The starting design was a 69-residue minibinder directed at TsaE, a tRNA threonylcarbamoyladenosine biosynthesis protein from a Myxococcales bacterium. All structures here were modeled, and every effect on binding is a prediction drawn from them, not a measurement.

Target sequence: MPEVTLDEEGLCASARALGAALRGGEVLLLDGPMGAGKTTFTRALAVGLGVEHPERVRSPSFALCVEHEGPRPLVHIDLFRVDLDDREATSGHAAFEALGLDFDELGGPRRVLVIEWAERWSDPPDDHLAIRIDRVTGAPSVRRLSATSRLPPHPALEAWLASLQETSDGGVSRPQKQAEAREK

Starting binder sequence: MRRYRLPDGYVLEIERRPNGLWRVRLFAPGGRRPSYALLIPPMPDEEFYERLREYFREHQPDVDIEGVR

Backbone model:
């Protein structure tokens, strides 16, 4: 599984690069423990997508779905608070139906869907990009970023996936490379 | 659907959909499309408006919706 170890600036740079690579219509399943950086990643992704107000990307507190306008709008769904018994994660599809969400209405060829806590969704779409962010024991400022793509391949996405396989000498990308990635 | 003109030229549209969800759309000054939108679970009106005001204080502090009721 492709993975790379990054500090927070590196995580954000990677997320911005991914946002710039996406074309619209993608579904991203974003997983990882609380505090791993899923919302930070999503905010940086929103910058790469050209979302008009990426600073508004924050952890939902009572909303099921937040839509952020831009040339490739971001639809941000957080399944953490999908109902009363979090231990019922295997009922994610049932939770969507019970909440009245129409997955086909939320998506579309211009939009990018990001679903946090997607392990709670038992029946995700076949075509998705699965992304995981983990903490690293003993290194609180460092994260492990990994991804598995089931999206139709294209050169920009493949280049981003290849960037997760870079050799690291302790797991942290250099800031200068990250800064150059931000401009793309 | 209810429509609120806010300070600084923002507009907020609030609708309870047929499926019971609340839809909230925020328009920037002079904007013709919503810049930000929320889908929120069913809940009583008083609770919804109180929690929506709390949400904007925390997440959108430059958009004043204290008069939205």
């Amino acid at each position: 599984m492709p993975e790379v170890t990054l500090d927070e600036e590196g995580l954000c740079a990677s997320a911005r690069a991914l946002g710039a690579a996406l074309r619209g219509g993608e579904v991203l399943l974003l997983d990882g423990p609380m505090g791993a950086g899923k919302t930070t990643f999503t905010r940086a992704l929103a910058v790469g997508l050209g979302v008009e107000h990426p600073e508004r990307v924050r952890s939902p507190s009572f909303a099921l779905c937040v839509e952020h306008e831009g040339p490739r709008p971001l639809v941000h769904i957080d399944l953490f608070r999908v109902d009363l018994d979090d231990r019922e994660a295997t009922s994610g599809h049932a939770a969507f139906e019970a909440l009245g969400l129409d997955f086909d209405e939320l998506g579309g060829p211009r939009r990018v869907l990001v679903i946090e806590w997607a392990e709670r969704w038992s029946d995700p779409p076949d075509d998705h990009l699965a992304i995981r962010i983990d903490r690293v024991t003993g290194a609180p400022s460092v994260r492990r970023l990994s991804a598995t793509s089931r999206l139709p391949p294209h050169p920009a996405l493949e280049a981003w996936l290849a960037s997760l396989q870079e050799t690291s000498d302790g797991g942290v990308s250099r800031p200068q490379k990250q800064a150059e990635a931000r401009e793309k | 659907m209810r429509r609120y003109r806010l300070p600084d030229g923002y507009v907020l549209e609030i609708e309870r959909r047929p499926n019971g969800l609340w839809r909230v759309r925020l328009f920037a000054p002079g904007g013709r499309r919503p810049s930000y939108a929320l889908l929120i679970p069913p809940m009583p009106d008083e609770e919804f408006y109180e929690r929506l005001r709390e949400y904007f204080r925390e997440h959108q502090p430059d958009v004043d919706i204290e008069g939205v009721r």

The binder's fourth strand lay alongside a target strand, with binder Ser35, Ala37 and Leu39 making backbone hydrogen bonds to the target between Leu64 and Glu69. Binder Ile40, Met43 and the helix residues Arg51, Leu52 and Tyr55 surrounded target Phe62. On the flanks, binder Tyr36 and Gln60 met target Arg56, while binder Arg17 and Arg23 formed salt bridges with target Glu105. This design served as the first baseline.

The first variant combined Y36F and I40V in the pairing strand. Tyr36 had rested against target Arg56, Val66 and His68, and Ile40 against Phe62 and Ala63. The variant ranked higher and became the baseline. Both smaller side chains kept their partners, while binder Tyr10 gained a hydrogen bond to target Arg56 and binder Arg33 a salt bridge to target Glu52. Slight trimming may have let the strand settle differently, although neither replacement could be credited alone.

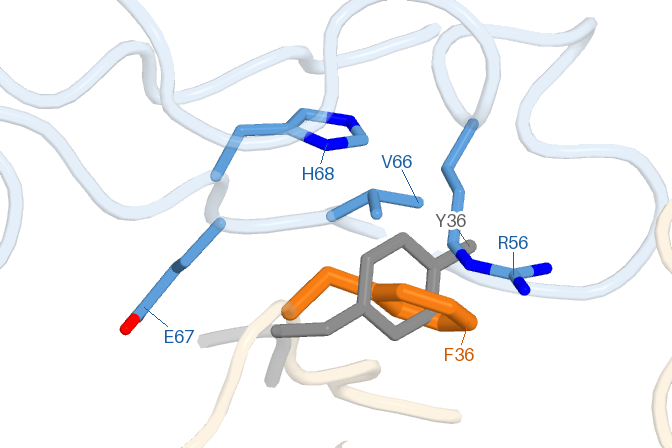
Y36F beside target Arg56, Val66, Glu67 and His68, with the old side chain gray, the new one orange and target residues blue. Throughout, dashed lines are the polar contacts of just the one model drawn; the text follows the consensus of the predictions, so the two can differ.

L39Y and V63D came next. The side chain of Leu39 lay against target Cys65, whereas Val63, in a loop, only grazed Arg56. The pair was predicted to be neutral and was not kept. Tyr39 reached farther, to target Leu101 and Leu106, and Asp63 stayed peripheral. Loss of the newly gained Tyr10 and Arg33 interactions may have offset the added packing.

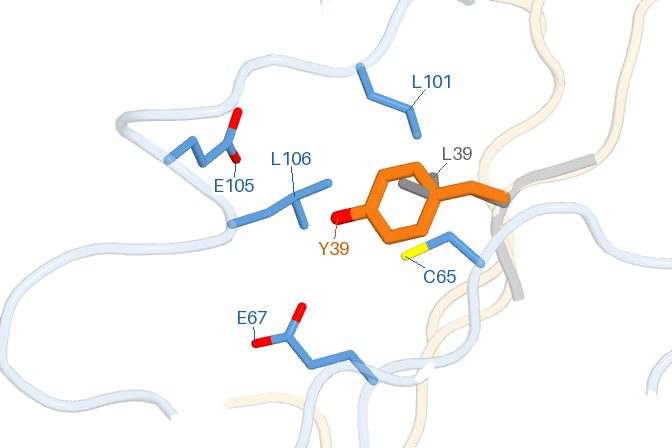
L39Y with target Cys65, Glu67, Leu101, Glu105 and Leu106.

Another variant carried V40M and Q60F. Val40 contacted target Phe62 and Ala63, and Gln60, just past the helix, hydrogen-bonded to Arg56, including its backbone. By the model, this variant was less likely to bind. Met40 lost touch with Ala63, and Phe60 leaned on Arg56 without hydrogen bonding. A long, flexible methionine may fit beside Phe62 less well than a compact valine.

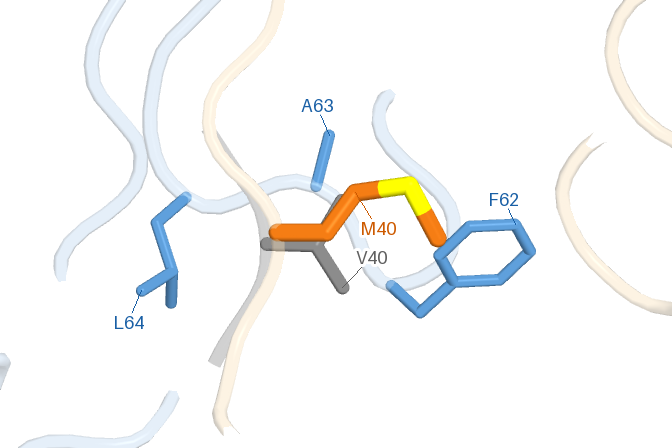
V40M near target Phe62, Ala63 and Leu64.

P34H altered a loop residue at the margin of target Glu69, and L52D a helix residue in contact with Phe62. Together they ranked far lower, and the model could no longer place the binder reliably. Aspartate probably put a poorly solvated charge into the nonpolar cluster around Phe62, though losing the proline may also have loosened the loop.

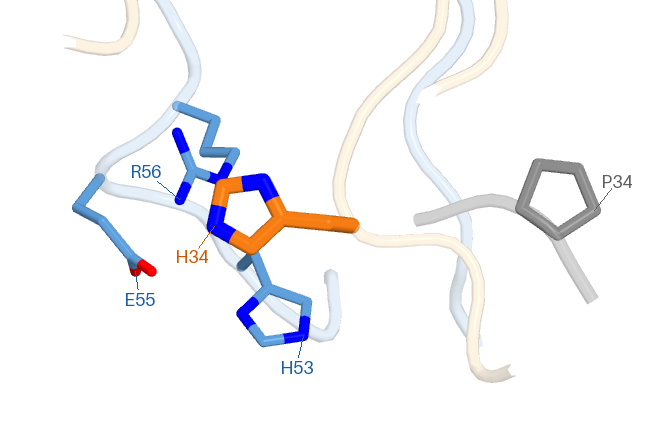
P34H, overlaid on the earlier design's pose, near target His53, Glu55 and Arg56.

L39I and V40N changed adjacent strand residues, which faced target Cys65 and the Phe62–Ala63 pair, respectively. The combination was predicted to be strongly deleterious. Yet Ile39 added contact with target Leu101, and Asn40 hydrogen-bonded to the backbone of Phe62. That bond may not have repaid the cost of removing water from an amide in nonpolar surroundings. Binder Phe36 also lost contact with target Arg56.

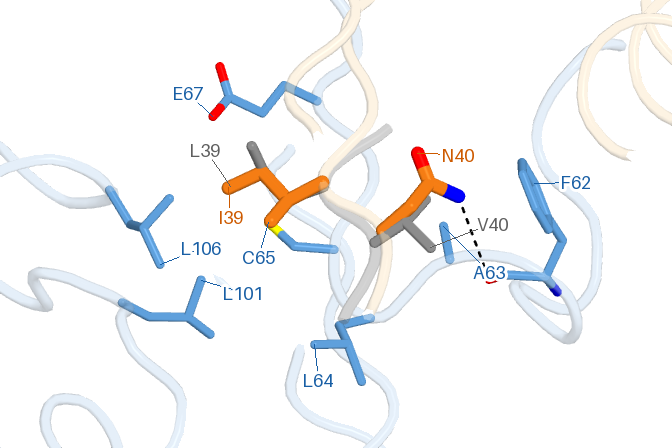
L39I and V40N amid target Phe62, Ala63, Leu64, Cys65, Glu67, Leu101 and Leu106.

L38H was paired with L52M. Leu38 had covered target Ala63 and Val66, and Leu52 bordered Phe62. This variant was far inferior by the score, with no dependable binding arrangement. Histidine plausibly brought unwelcome polarity to a greasy patch, but the methionine could have contributed too.

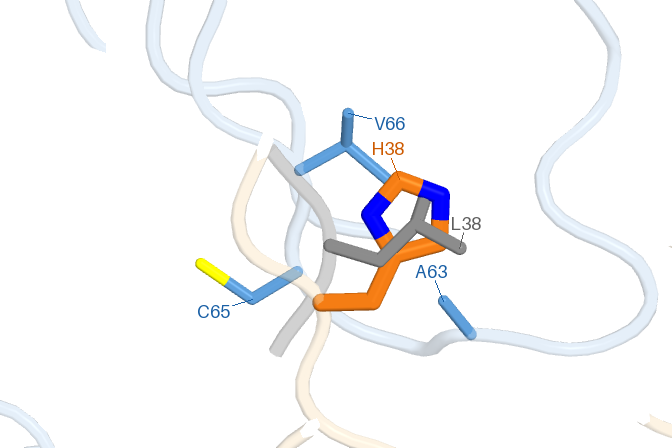
L38H beside target Ala63, Cys65 and Val66.

Y10R replaced the second-strand tyrosine that hydrogen-bonded to target Arg56, and P41A the loop proline against Leu64. The model judged binding much less likely. Arg10 found no lasting partner, while Ala41 still met Leu64. A positive charge near target Arg56, or a more flexible loop, could have been responsible. The missing hydrogen bond alone seemed insufficient, since the neutral L39Y variant had lost it too.

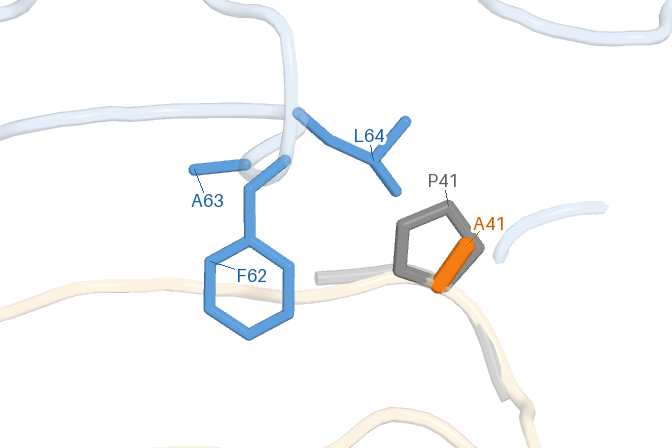
P41A with target Phe62, Ala63 and Leu64.

In the following variant, L39M changed the residue over target Cys65, and F48Y a helix residue that scarcely reached Phe62. It ranked far below the baseline. Met39 extended to target Leu101 and Tyr48 engaged Phe62, so the local contacts did not explain the decline.

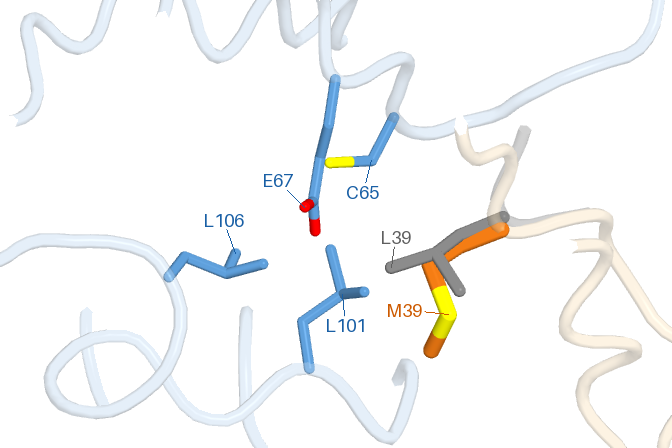
L39M near target Cys65, Glu67, Leu101 and Leu106.

R51V and Q60S shortened the binder residues that lay against target Phe62 and bonded to Arg56, respectively. Their predicted effect was strongly deleterious. Val51 still touched Phe62, and Ser60 kept a hydrogen bond to Arg56 but lost both the packing and the bond to its backbone. Reduced coverage of Arg56 may have mattered, as may valine's poor suitability for a helix.

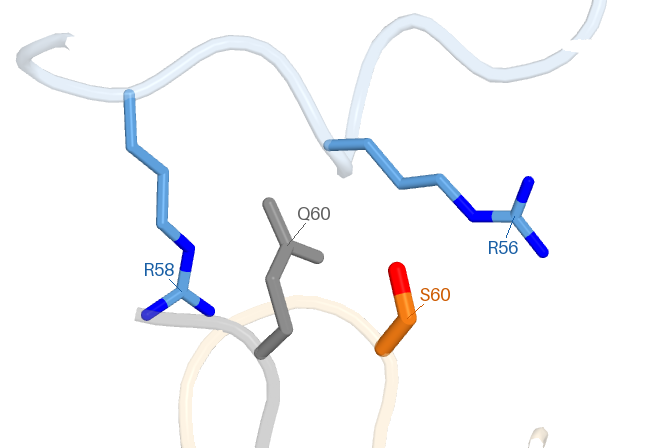
Q60S beside target Arg56 and Arg58.

R33P was then combined with Q60F. Arg33, in the loop before the pairing strand, formed salt bridges with target Glu52 and Glu69, while Gln60 bonded to Arg56. The variant was inferior by the score. Pro33 and Phe60 retained only packing, against Glu69 and Arg56, respectively, so polar interactions had apparently been surrendered without adequate return.

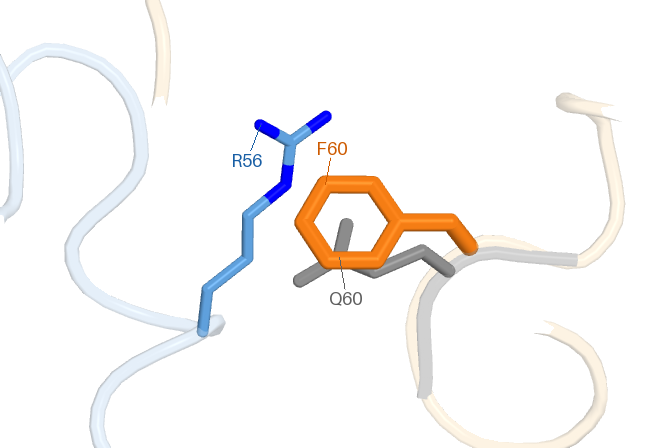
Q60F beside target Arg56, with the old binder overlaid on the new pose.

L38R placed arginine where leucine had met target Ala63 and Val66, and E58W changed a helix residue with no persistent target contact. This variant was far less likely to bind, by the model, and its position on the target became uncertain. Because Glu58 had contributed little directly, a charge forced onto the nonpolar patch under position 38 was the likelier cause.

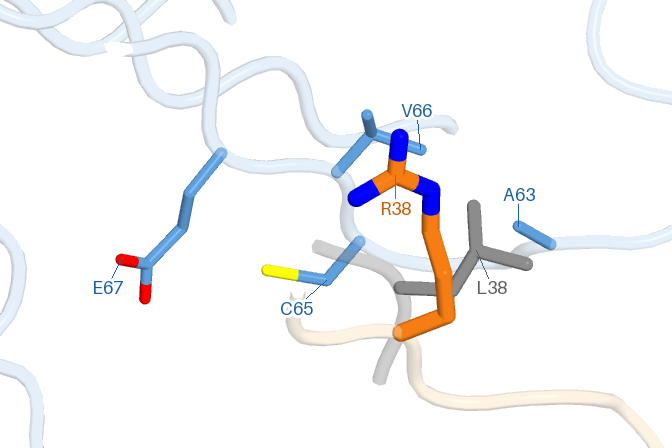
L38R with target Ala63, Cys65, Val66 and Glu67.

A28V enlarged a loop residue that just brushed target His53, and F36Y restored the original tyrosine where phenylalanine contacted Arg56, Val66 and His68. The pair was predicted to be beneficial and became the baseline. Val28 now rested on His53, while Tyr36 kept the same partners. Since both rings had appeared in improved designs, position 36 seemed to accept either, and the added valine contact was a plausible, unproven source of the gain.

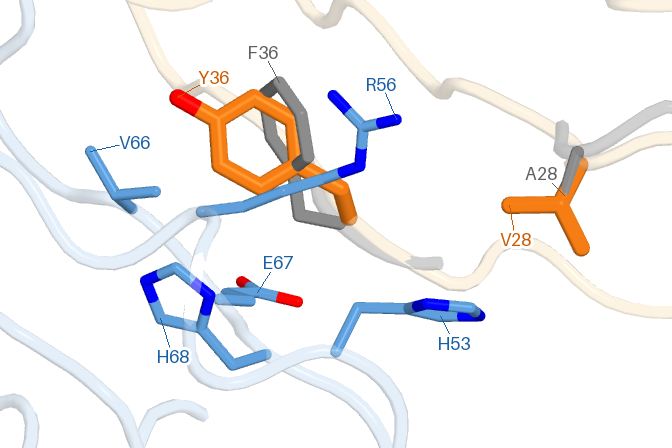
F36Y and A28V among target His53, Arg56, Val66, Glu67 and His68.

L38M and Q60E followed, replacing the leucine over target Ala63 and Val66 and the glutamine bonded to Arg56. The variant ranked much lower. Met38 additionally touched Phe62, and Glu60 formed a salt bridge with Arg56. However, binder Asp62 lost its own bridge to that arginine, and binder Tyr36 parted from target His68. The new charge may simply have displaced an existing partner, and methionine may have fitted less snugly than leucine.

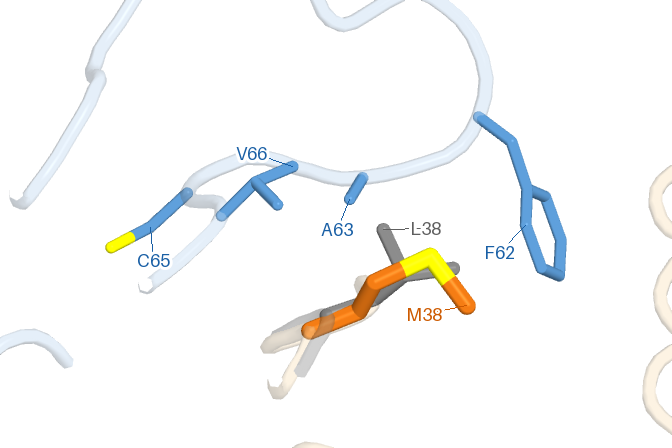
L38M beside target Phe62, Ala63, Cys65 and Val66.

The next variant carried L39H and Q60V. In this baseline, Leu39 contacted target Cys65 and Leu101, and Gln60 still hydrogen-bonded to Arg56. The variant was superior by the score and became the baseline. His39 preserved the strand pairing, extended its packing to target Glu67 and Leu106, and hydrogen-bonded to Glu67. A polar ring appeared well suited to this boundary between nonpolar and acidic residues. Val60 only lay against Arg56, so the glutamine's hydrogen bonds were dispensable in this combination.

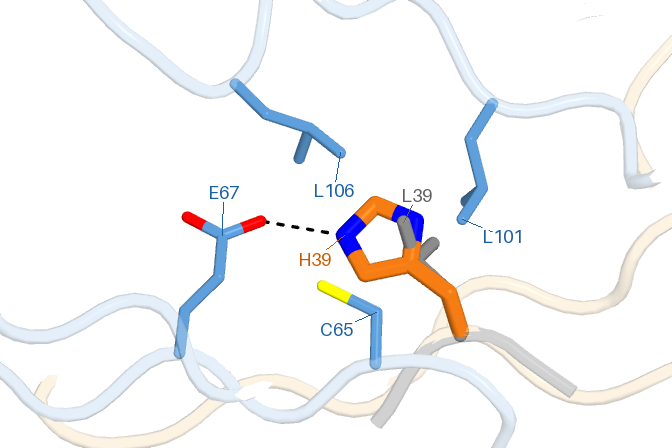
L39H with target Cys65, Glu67, Leu101 and Leu106.

M43L and Y55F modified a loop residue and a helix residue that both touched target Phe62. The variant ranked about level with the baseline and was set aside. Leu43 made only glancing contact, while Phe55 stayed against Phe62, suggesting that the tyrosine's ring mattered more than its hydroxyl.

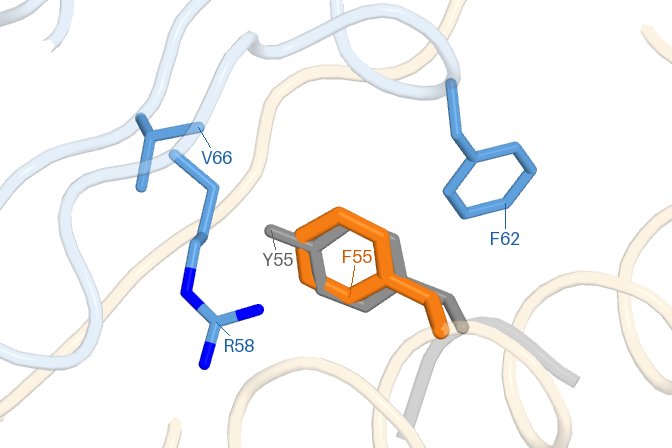
Y55F near target Arg58, Phe62 and Val66.

Y36P removed the ring facing target Arg56, Val66 and His68, and H39L removed the histidine bonded to Glu67. Binding became far less likely, by the model. Pro36 merely skimmed Val66 and Glu67, Leu39 kept its backbone bonds but covered only Cys65, and binder Ser35 lost its backbone pairing with target Glu69. Proline lacks an amide hydrogen and fits strands poorly, so it probably frayed this end of the sheet.

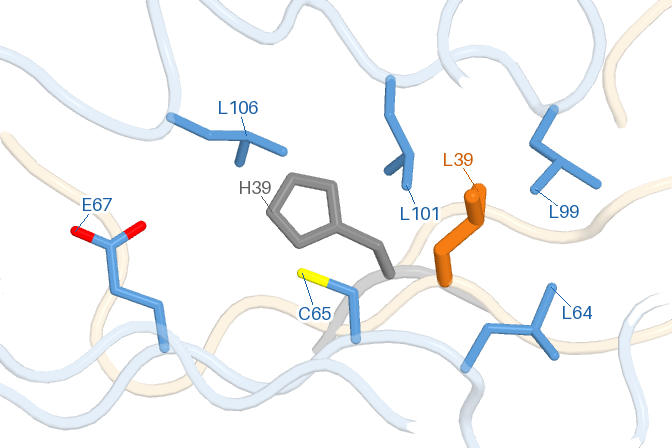
H39L amid target Leu64, Cys65, Glu67, Leu99, Leu101 and Leu106.

R23I and R51L each removed an arginine. Arg23, in the third strand, now hardly reached target Glu105, and Arg51 lay against Phe62. The predicted effect was neutral, leaving the baseline unchanged. Ile23 made no stable contact, and Leu51 maintained the packing on Phe62, which suggested that position 51 supplied hydrocarbon surface more than charge.

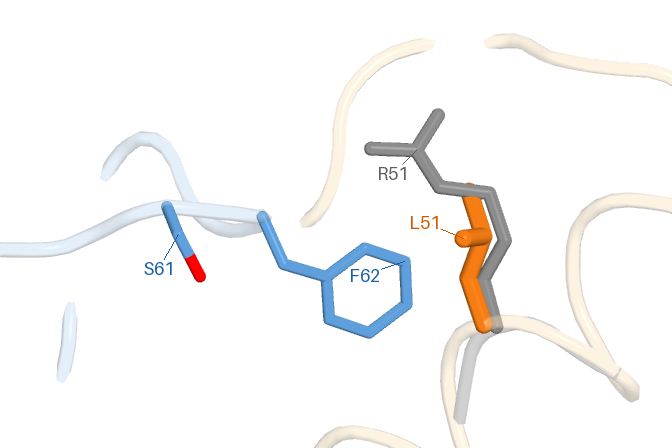
R51L beside target Ser61 and Phe62.

S35V was combined with H39L. Ser35 paired through its backbone with target Glu69, while His39 spanned Cys65, Glu67, Leu101 and Leu106. The variant ranked lower. All the backbone bonds at both positions survived, but Leu39 again covered only Cys65. This pointed to the histidine's wider reach and Glu67 bond as useful, although an effect of Val35 could not be excluded.

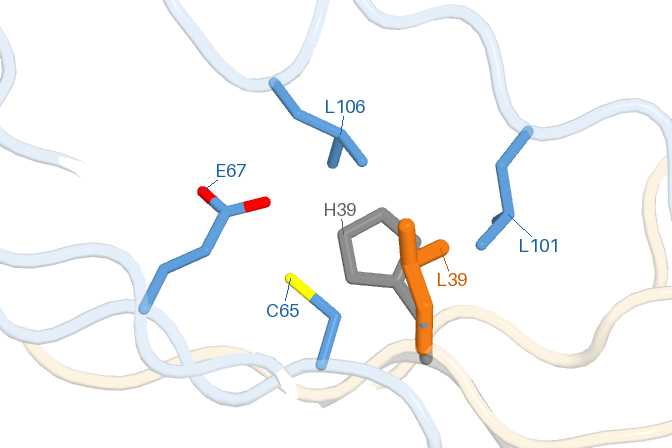
H39L with target Cys65, Glu67, Leu101 and Leu106.

The best design overall therefore carried A28V, L39H, I40V and Q60V, with Tyr36 restored. It ranked far above the starting design, and its interface was predicted with confidence.

Final binder sequence: MRRYRLPDGYVLEIERRPNGLWRVRLFVPGGRRPSYALHVPPMPDEEFYERLREYFREHVPDVDIEGVR

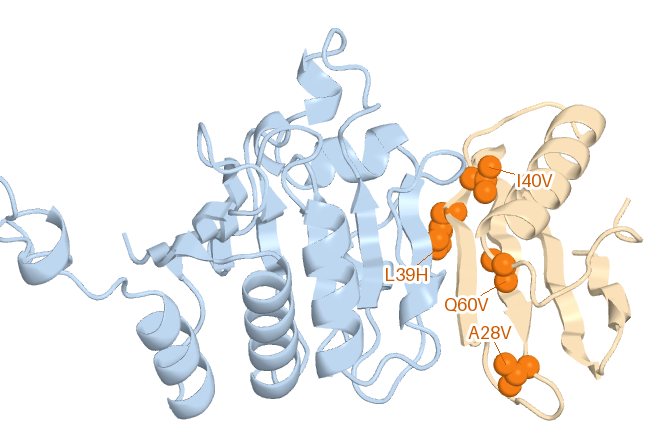
The final complex, with the target pale blue, the binder pale orange and side chains that differ from the start as orange spheres.

The predictions favored a binder whose residues 35 to 39 paired without interruption along target Leu64 to Glu69. Within and beside this strand, they favored an aromatic ring at binder position 36 against target Arg56, Val66 and His68, leucine at 38 over Ala63 and Val66, histidine at 39 between Glu67 and the nearby leucines, and a compact nonpolar residue at 40. Target Phe62 was best enclosed by hydrocarbon, with leucine at binder position 52, an aromatic ring at 55, and arginine or leucine at 51. At the edges, the best design had valines at 28 and 60 and charged partners for target Arg56, Glu69 and Glu105.

Because replacements came in pairs, these preferences remained inferences. The features to avoid were proline in the pairing strand, polar or charged side chains at binder positions 38, 40 and 52, and methionine at 38 to 40, even where a replacement added contacts.